# Editing a minibinder against a LysR substrate binding domain

The target was a LysR substrate binding domain protein from Bacillota.

Target sequence: MDVTFSLEHNMKRIHDVKKHHLFDSGIYLICKKNDMLSRKRLIRESDLSGRTLMVGNTSPPELKAVQQRLIAGGNISYFNSPDHNTTLTNVASERGICLSPGFLNDHTGEFVWIPFDCQEKMPCALYTHKSESRKFVLDFVKMVQDKYKDDPLAV

Starting binder: NEDELEKELEELEKELYEELQEVRGSPDGVFTEEQIFKIARLFARIRAVERKLKKHKKKHKKHH

Here is the predicted structure of the unmutated complex.
Amino acid sequence: MDVTFSLEHNMKRIHDVKKHHLFDSGIYLICKKNDMLSRKRLIRESDLSGRTLMVGNTSPPELKAVQQRLIAGGNISYFNSPDHNTTLTNVASERGICLSPGFLNDHTGEFVWIPFDCQEKMPCALYTHKSESRKFVLDFVKMVQDKYKDDPLAV
Amino acid sequence: NEDELEKELEELEKELYEELQEVRGSPDGVFTEEQIFKIARLFARIRAVERKLKKHKKKHKKHH
Repeated sequence: MDVTFSLEHNMKRIHDVKKHHLFDSGIYLICKKNDMLSRKRLIRESDLSGRTLMVGNTSPPELKAVQQRLIAGGNISYFNSPDHNTTLTNVASERGICLSPGFLNDHTGEFVWIPFDCQEKMPCALYTHKSESRKFVLDFVKMVQDKYKDDPLAV
Repeated sequence: NEDELEKELEELEKELYEELQEVRGSPDGVFTEEQIFKIARLFARIRAVERKLKKHKKKHKKHH
């Protein structure tokens, strides 16, 4: 078994692996560069009033909780999107905005990713098989852990 | 010189981020052995440049 990156929530029932924590991924607003929201350093719920939120089918539980809370607040419309690419297409055409885990940011520069003001975080980790003992694998895990400790941005 | 080292470091850090992101954003999140070796080589190159920069900045700081 090689090394696997995953949300910790997805792996909590897997017992033959060892968890190597990396970071707690934040929730970010994704918008076009020319959106007025792109000028903000932090997005609050009140900033989203009157917008249409693209909501994915497979959102992590933490993100789903935030989305549901926003919808229940009554000041935002929503659209069910079948996948991430469809969501980004609608954001690019200015049909909506979306919230996304920071670990998905590819830094291509097409979209602006701005932190969303909420308490929810998504713990992420690397996983190895319990019996993994190869030095180069364990050294790799340590180096990746150290990298995210030293660079707190964009996750 | 220091400018060339900083540019090299920026390029290596970008390449490292892209390699890590390719796996983090993938459906299965799996690092293959080949990817592990490729990324480990990038870490080694980055560390080497960082050591050279640290020595250069330490020498420059002594002149102030």

All structures and changes in binding reported here were predicted rather than measured.

## p.Arg24Ala and p.Gly29Asp

The first candidate replaced binder Arg24, which lay against target Phe5, Phe103 and Tyr148 and hydrogen-bonded to the latter two, and loop residue Gly29, whose backbone paired with that of target Phe5. It was predicted to perform far worse than the start, which remained the working design. No reliable pose emerged, so the loss could not be assigned to either edit.

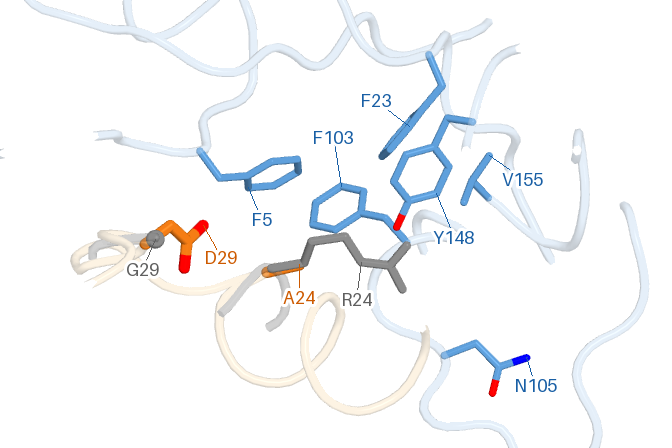
Edits p.Arg24Ala and p.Gly29Asp (old side chains gray, new orange), with target Phe5, Phe103 and Tyr148 (blue). The close-ups each come from a single predicted structure, whose polar contacts are dashed; a bond that most other predictions lack is treated as absent in the text.

## p.Leu16Phe and p.Phe43Leu

Leu16, on the binder's first helix, touched target Lys147; Phe43, on its second, touched target Met143, Val144 and Lys147. When both edits were modeled, the complex was essentially unaffected, and neither was kept. The replacements retained those contacts, suggesting some latitude in hydrophobic shape. Elsewhere, binder Leu20 gained packing against target Tyr148, while binder Tyr17 lost its hydrogen bonds.

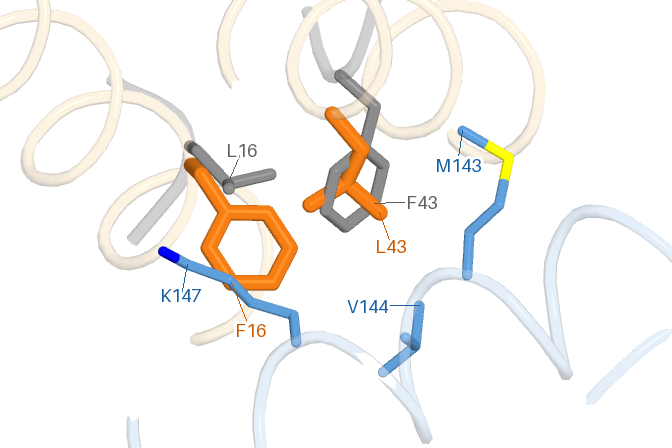
Edits p.Phe43Leu and p.Leu16Phe, with target Met143, Val144 and Lys147.

## p.Tyr17Leu and p.Gly29Val

Binder Tyr17 hydrogen-bonded to target His107 and the Asn105 backbone, and binder Gly29 to the target's Phe5 backbone. With both replaced, predicted affinity was much lower, and the candidate was dropped. Leu17 touched target His107 and Leu153 but lacked a hydrogen-bonding hydroxyl. Val29 kept the backbone bond and leaned on Phe5, while binder Arg24 lost its packing there, so crowding may also have contributed.

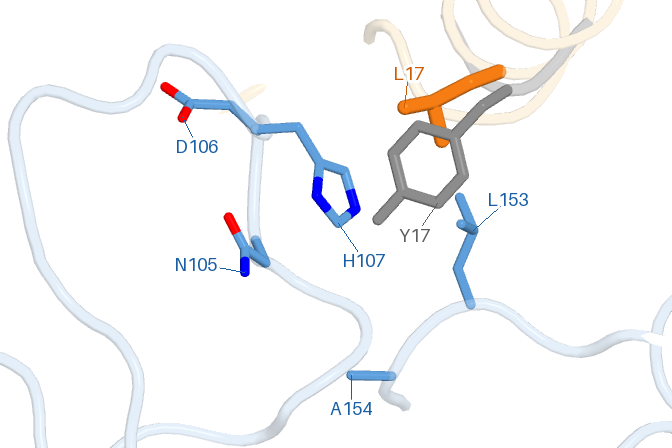
Edit p.Tyr17Leu, with target Asn105, His107 and Leu153.

## p.Ile36Phe and p.Phe43Trp

These edits enlarged binder Ile36, which sat against target Val3, Phe136 and Phe140, and binder Phe43, beside target Met143, Val144 and Lys147. The candidate performed far worse than the working design in prediction and was discarded. It could not be placed confidently; one or both larger rings may have been too bulky for the target's helical surface.

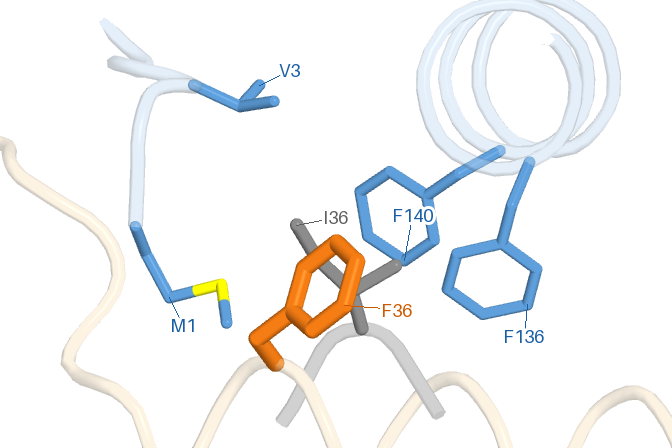
Edit p.Ile36Phe, with target Val3, Phe136 and Phe140.

## p.Glu33Arg and p.Phe37Arg

Glu33 and Phe37, on the binder's second helix, both rested on target Phe136. Modeling arginine at both destabilized the complex, and the pair was not retained. Arg33 formed a salt bridge with target Asp2 but approached the like charge of target Arg134, and Arg37 made no steady contact. Repulsion and lost packing probably outweighed the new bridge.

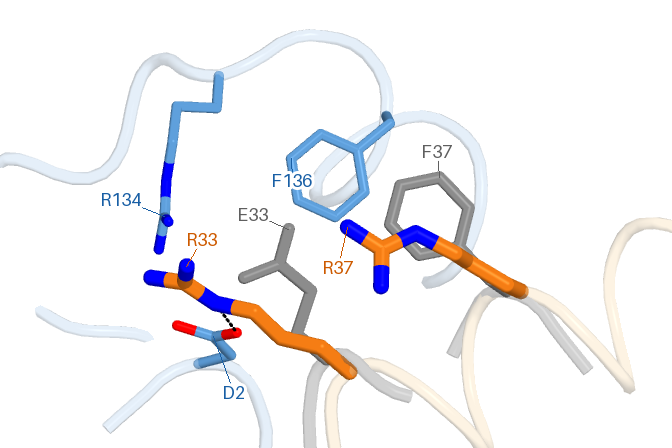
Edits p.Glu33Arg and p.Phe37Arg, with target Asp2, Arg134 and Phe136.

## p.Asp3Pro and p.Ala48Arg

Neither Asp3, early in the binder's first helix, nor Ala48, in its second, steadily touched the target. Once both edits were in the sequence, predicted affinity was higher, and this became the working design. Neither new residue made steady contact. Binder Arg24 gained a hydrogen bond to the target's Ala154 backbone, and binder Glu33 neared the like-charged target Asp2, but the contacts did not clearly explain the gain.

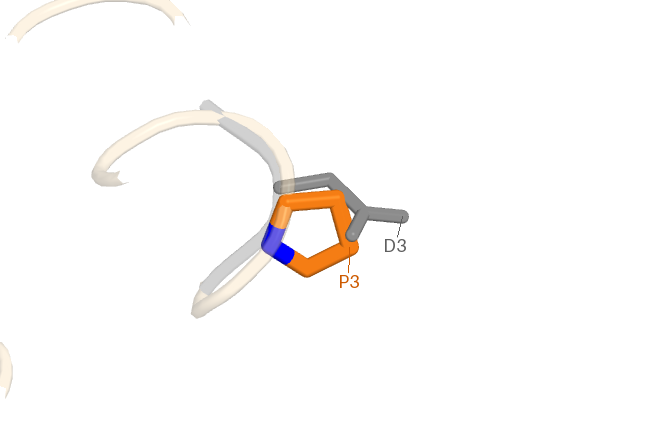
Edit p.Asp3Pro, with no target residue near enough to draw.

## p.Leu16Ser and p.Asp28Glu

Binder Leu16 lay along target Lys147, whereas Asp28, in the binder's loop, only grazed target Thr4 and Phe5. This candidate was predicted to perform worse than the working design and was set aside. Ser16 scarcely reached Lys147, and Glu28 remained peripheral. The likelier cost was the loss of nonpolar cover for the lysine's hydrocarbon chain.

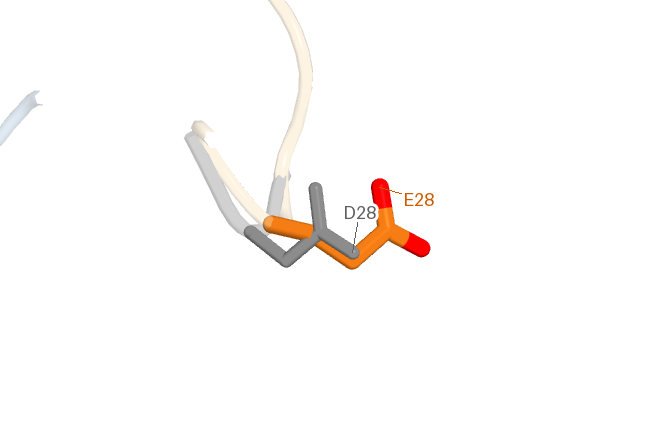
Edit p.Asp28Glu, with no target residue near enough to draw.

## p.Arg24Asp and p.Thr32Asp

Binder Arg24 engaged target Phe5, Phe103, Tyr148 and Ala154, while binder Thr32 brushed target Asp2. When both aspartates were modeled, the complex was greatly destabilized, and neither was kept. No dependable pose was found. A short carboxylate among aromatic rings, and another near an acidic residue, were both plausible penalties.

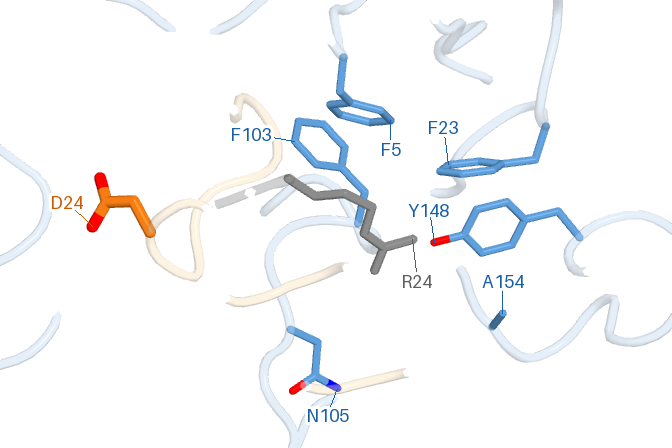
Edit p.Arg24Asp, laid onto the earlier design's pose, with target Phe5, Phe103 and Tyr148.

## p.Leu20Phe and p.Arg24Ala

This candidate enlarged binder Leu20, which lightly touched target Val144 and Tyr148, and shortened binder Arg24, which reached target Phe5, Phe103, Tyr148 and Ala154. Expected affinity fell, and the working design stood. Phe20 contacted target Phe5, Leu22, Leu126, Val144 and Tyr148, while Ala24 retained only Phe5. The ring may have partly filled the vacated space without making up for the arginine.

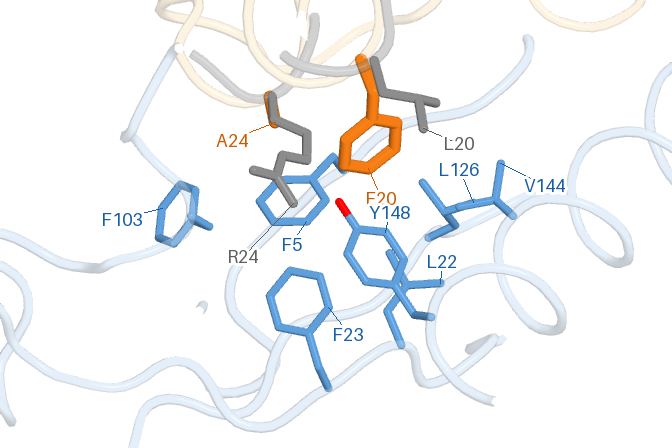
Edits p.Arg24Ala and p.Leu20Phe, with target Phe5, Leu22, Leu126 and Tyr148.

## p.Leu16Ala and p.Gln21His

Binder Leu16 covered target Lys147; binder Gln21 touched target Asp106 and hydrogen-bonded to the Phe103 and Leu104 backbone. The edited binder performed far worse in prediction and was dropped. Ala16 lost steady contact, and His21 lay against target His107 without the glutamine's bonds. The result echoed the earlier shortening at position 16, although neither edit was isolated.

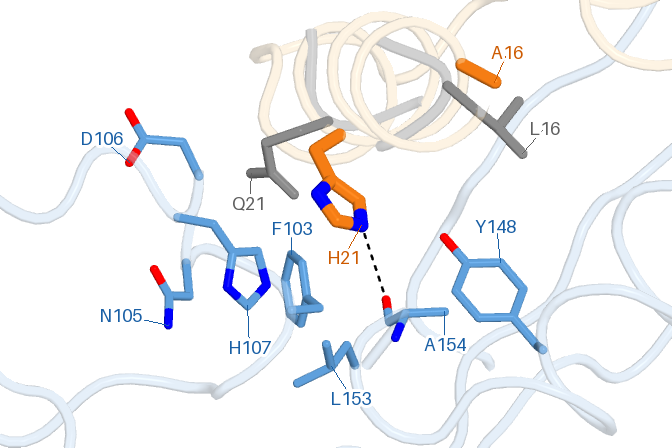
Edits p.Gln21His and p.Leu16Ala, with target Phe103, Asp106 and His107.

## p.Ile36Ala and p.Phe37Tyr

Binder Ile36 pressed against target Phe136 and Phe140, and binder Phe37 against Phe136. With these edits, the modeled complex was strongly destabilized, so neither was carried forward. Its pose was too uncertain to interpret, but removing hydrophobic bulk at position 36 seemed a likelier cause than adding a hydroxyl at 37.

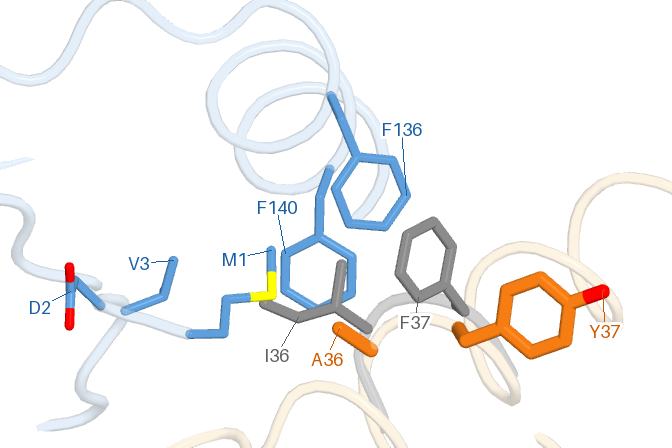
Edits p.Ile36Ala and p.Phe37Tyr, with target Val3, Phe136 and Phe140.

## p.Phe31Trp and p.Glu33Leu

Phe31, in the binder's loop, paired backbones with target Val3 and nestled among Val3, Leu126 and Phe140; binder Glu33 touched target Phe136 near Asp2. With both edits present, predicted affinity was far lower, and the candidate was rejected. No trustworthy pose remained. Tryptophan may have overfilled the site, though leucine could also have contributed.

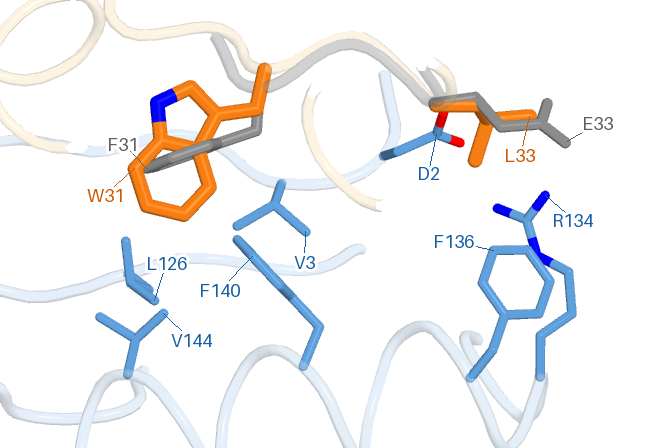
Edits p.Phe31Trp and p.Glu33Leu, with target Val3, Leu126, Phe136 and Phe140.

## p.Arg24Met and p.Phe37Arg

Binder Arg24 combined hydrogen bonding with packing against target Phe5, Phe103 and Tyr148, and binder Phe37 touched target Phe136. The candidate was predicted to perform better than the working design and replaced it. Met24 contacted Phe5 and Tyr148, and Arg37 kept Phe136. Binder Tyr17 exchanged its bonds to target Asn105 and His107 for packing against Lys147, Tyr148 and Leu153. A flexible, uncharged chain at position 24 plausibly suited the aromatic cluster, but the two edits' contributions were not separated.

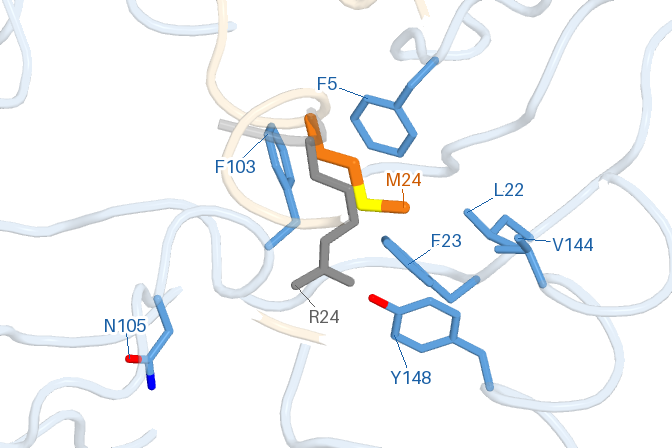
Edit p.Arg24Met, with target Phe5, Phe103 and Tyr148.

## p.Gln21His and p.Met24Ile

Binder Gln21 now bonded to the target's Leu104 backbone and touched Asp106, while binder Met24 met target Phe5 and Tyr148. Modeling both edits left the complex about as stable, and neither was adopted. His21 hydrogen-bonded to target Tyr148 and the Phe103 backbone; Ile24 touched Phe5 and Phe103. Histidine's tolerance here pointed toward p.Leu16Ala as the earlier liability, although the surrounding sequence differed.

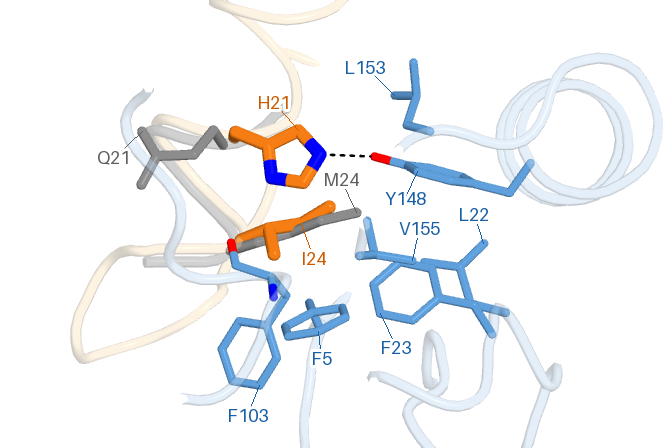
Edits p.Met24Ile and p.Gln21His, with target Phe5, Phe103 and Tyr148.

## p.Gln21Met and p.Phe43His

Binder Gln21 contacted target Leu104 and Asp106, and binder Phe43 spanned target Met143, Val144 and Lys147. After these edits, computed affinity was about the same, and the working design was retained. Met21 touched target His107, and His43 kept only Met143. The reduced contacts did not explain the level result, which suggested that both positions were forgiving.

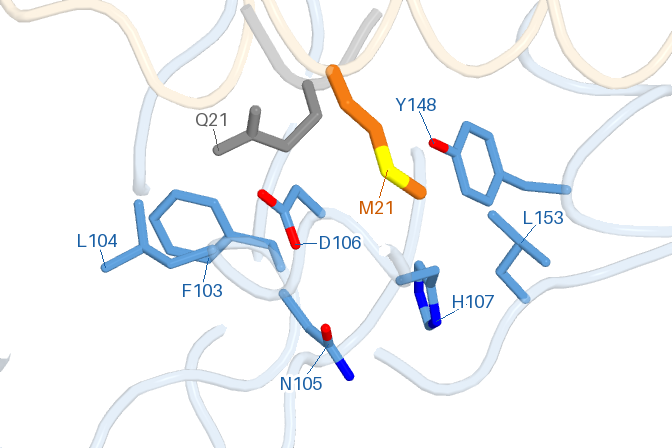
Edit p.Gln21Met, with target Leu104, Asp106 and His107.

## p.Tyr17Arg and p.Thr32Asn

Binder Tyr17 lay against target Lys147, Tyr148 and Leu153 and bonded to the Asp151 backbone; binder Thr32 skimmed target Asp2. The candidate was predicted to perform on par with the working design and was not adopted. Arg17 contacted target His107 and Leu153, Asn32 stayed marginal, and binder Arg47 reached target Met143. These new contacts perhaps offset the loss of the tyrosine.

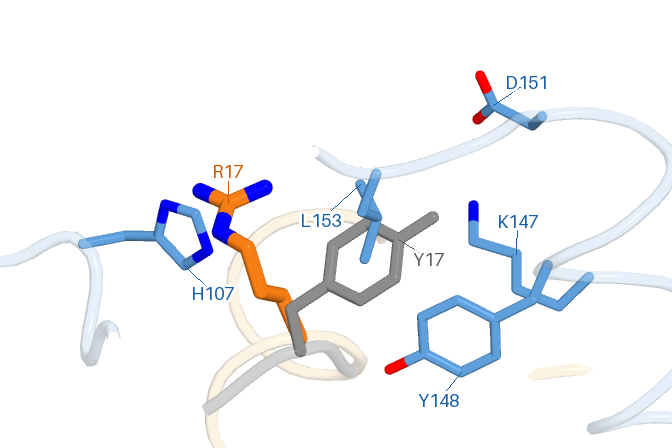
Edit p.Tyr17Arg, with target His107, Lys147 and Leu153.

## The design with p.Asp3Pro, p.Arg24Met, p.Phe37Arg and p.Ala48Arg

The best design overall carried these four edits. It was predicted to bind far better than the start, with a confidently modeled interface.

Final binder: NEPELEKELEELEKELYEELQEVMGSPDGVFTEEQIRKIARLFARIRRVERKLKKHKKKHKKHH

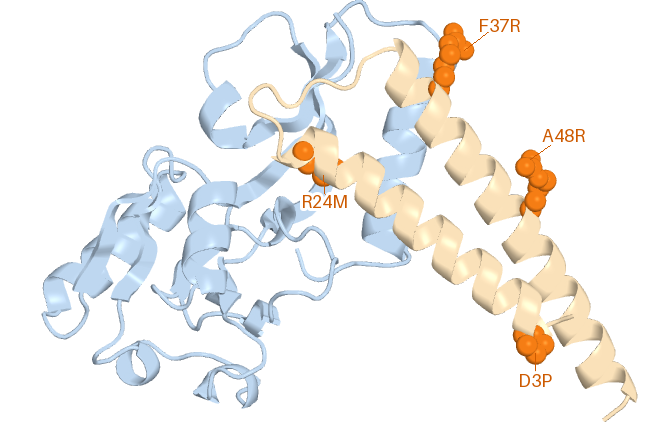
The whole final complex, with the target pale blue, the binder pale orange and the side chains that differ from the start as orange spheres.

The predictions favored a hydrophobic face of well-matched size. Binder Phe31 and Ile36 covered the target around Val3 and Phe140, while the backbones of binder Gly29 and Phe31 paired with target Phe5 and Val3. Binder position 24, facing the target's aromatic cluster, did best with methionine or isoleucine, alongside binder Leu20. Position 16 appeared to need leucine or phenylalanine to cover target Lys147.

Other binder positions allowed more choice: tyrosine or arginine at 17; glutamine, histidine or methionine at 21; phenylalanine or arginine at 37; and phenylalanine, leucine or histidine at 43. Glutamate appeared preferable at 33, where it ultimately formed a salt bridge with target Arg134, as binder Glu13 did with target Lys147.

Because edits came in pairs, individual preferences remained inferences. With that limit, the predictions disfavored replacing binder Gly29, shrinking position 16, putting alanine or aspartate at 24, resizing Ile36, and introducing tryptophan at 31 or 43.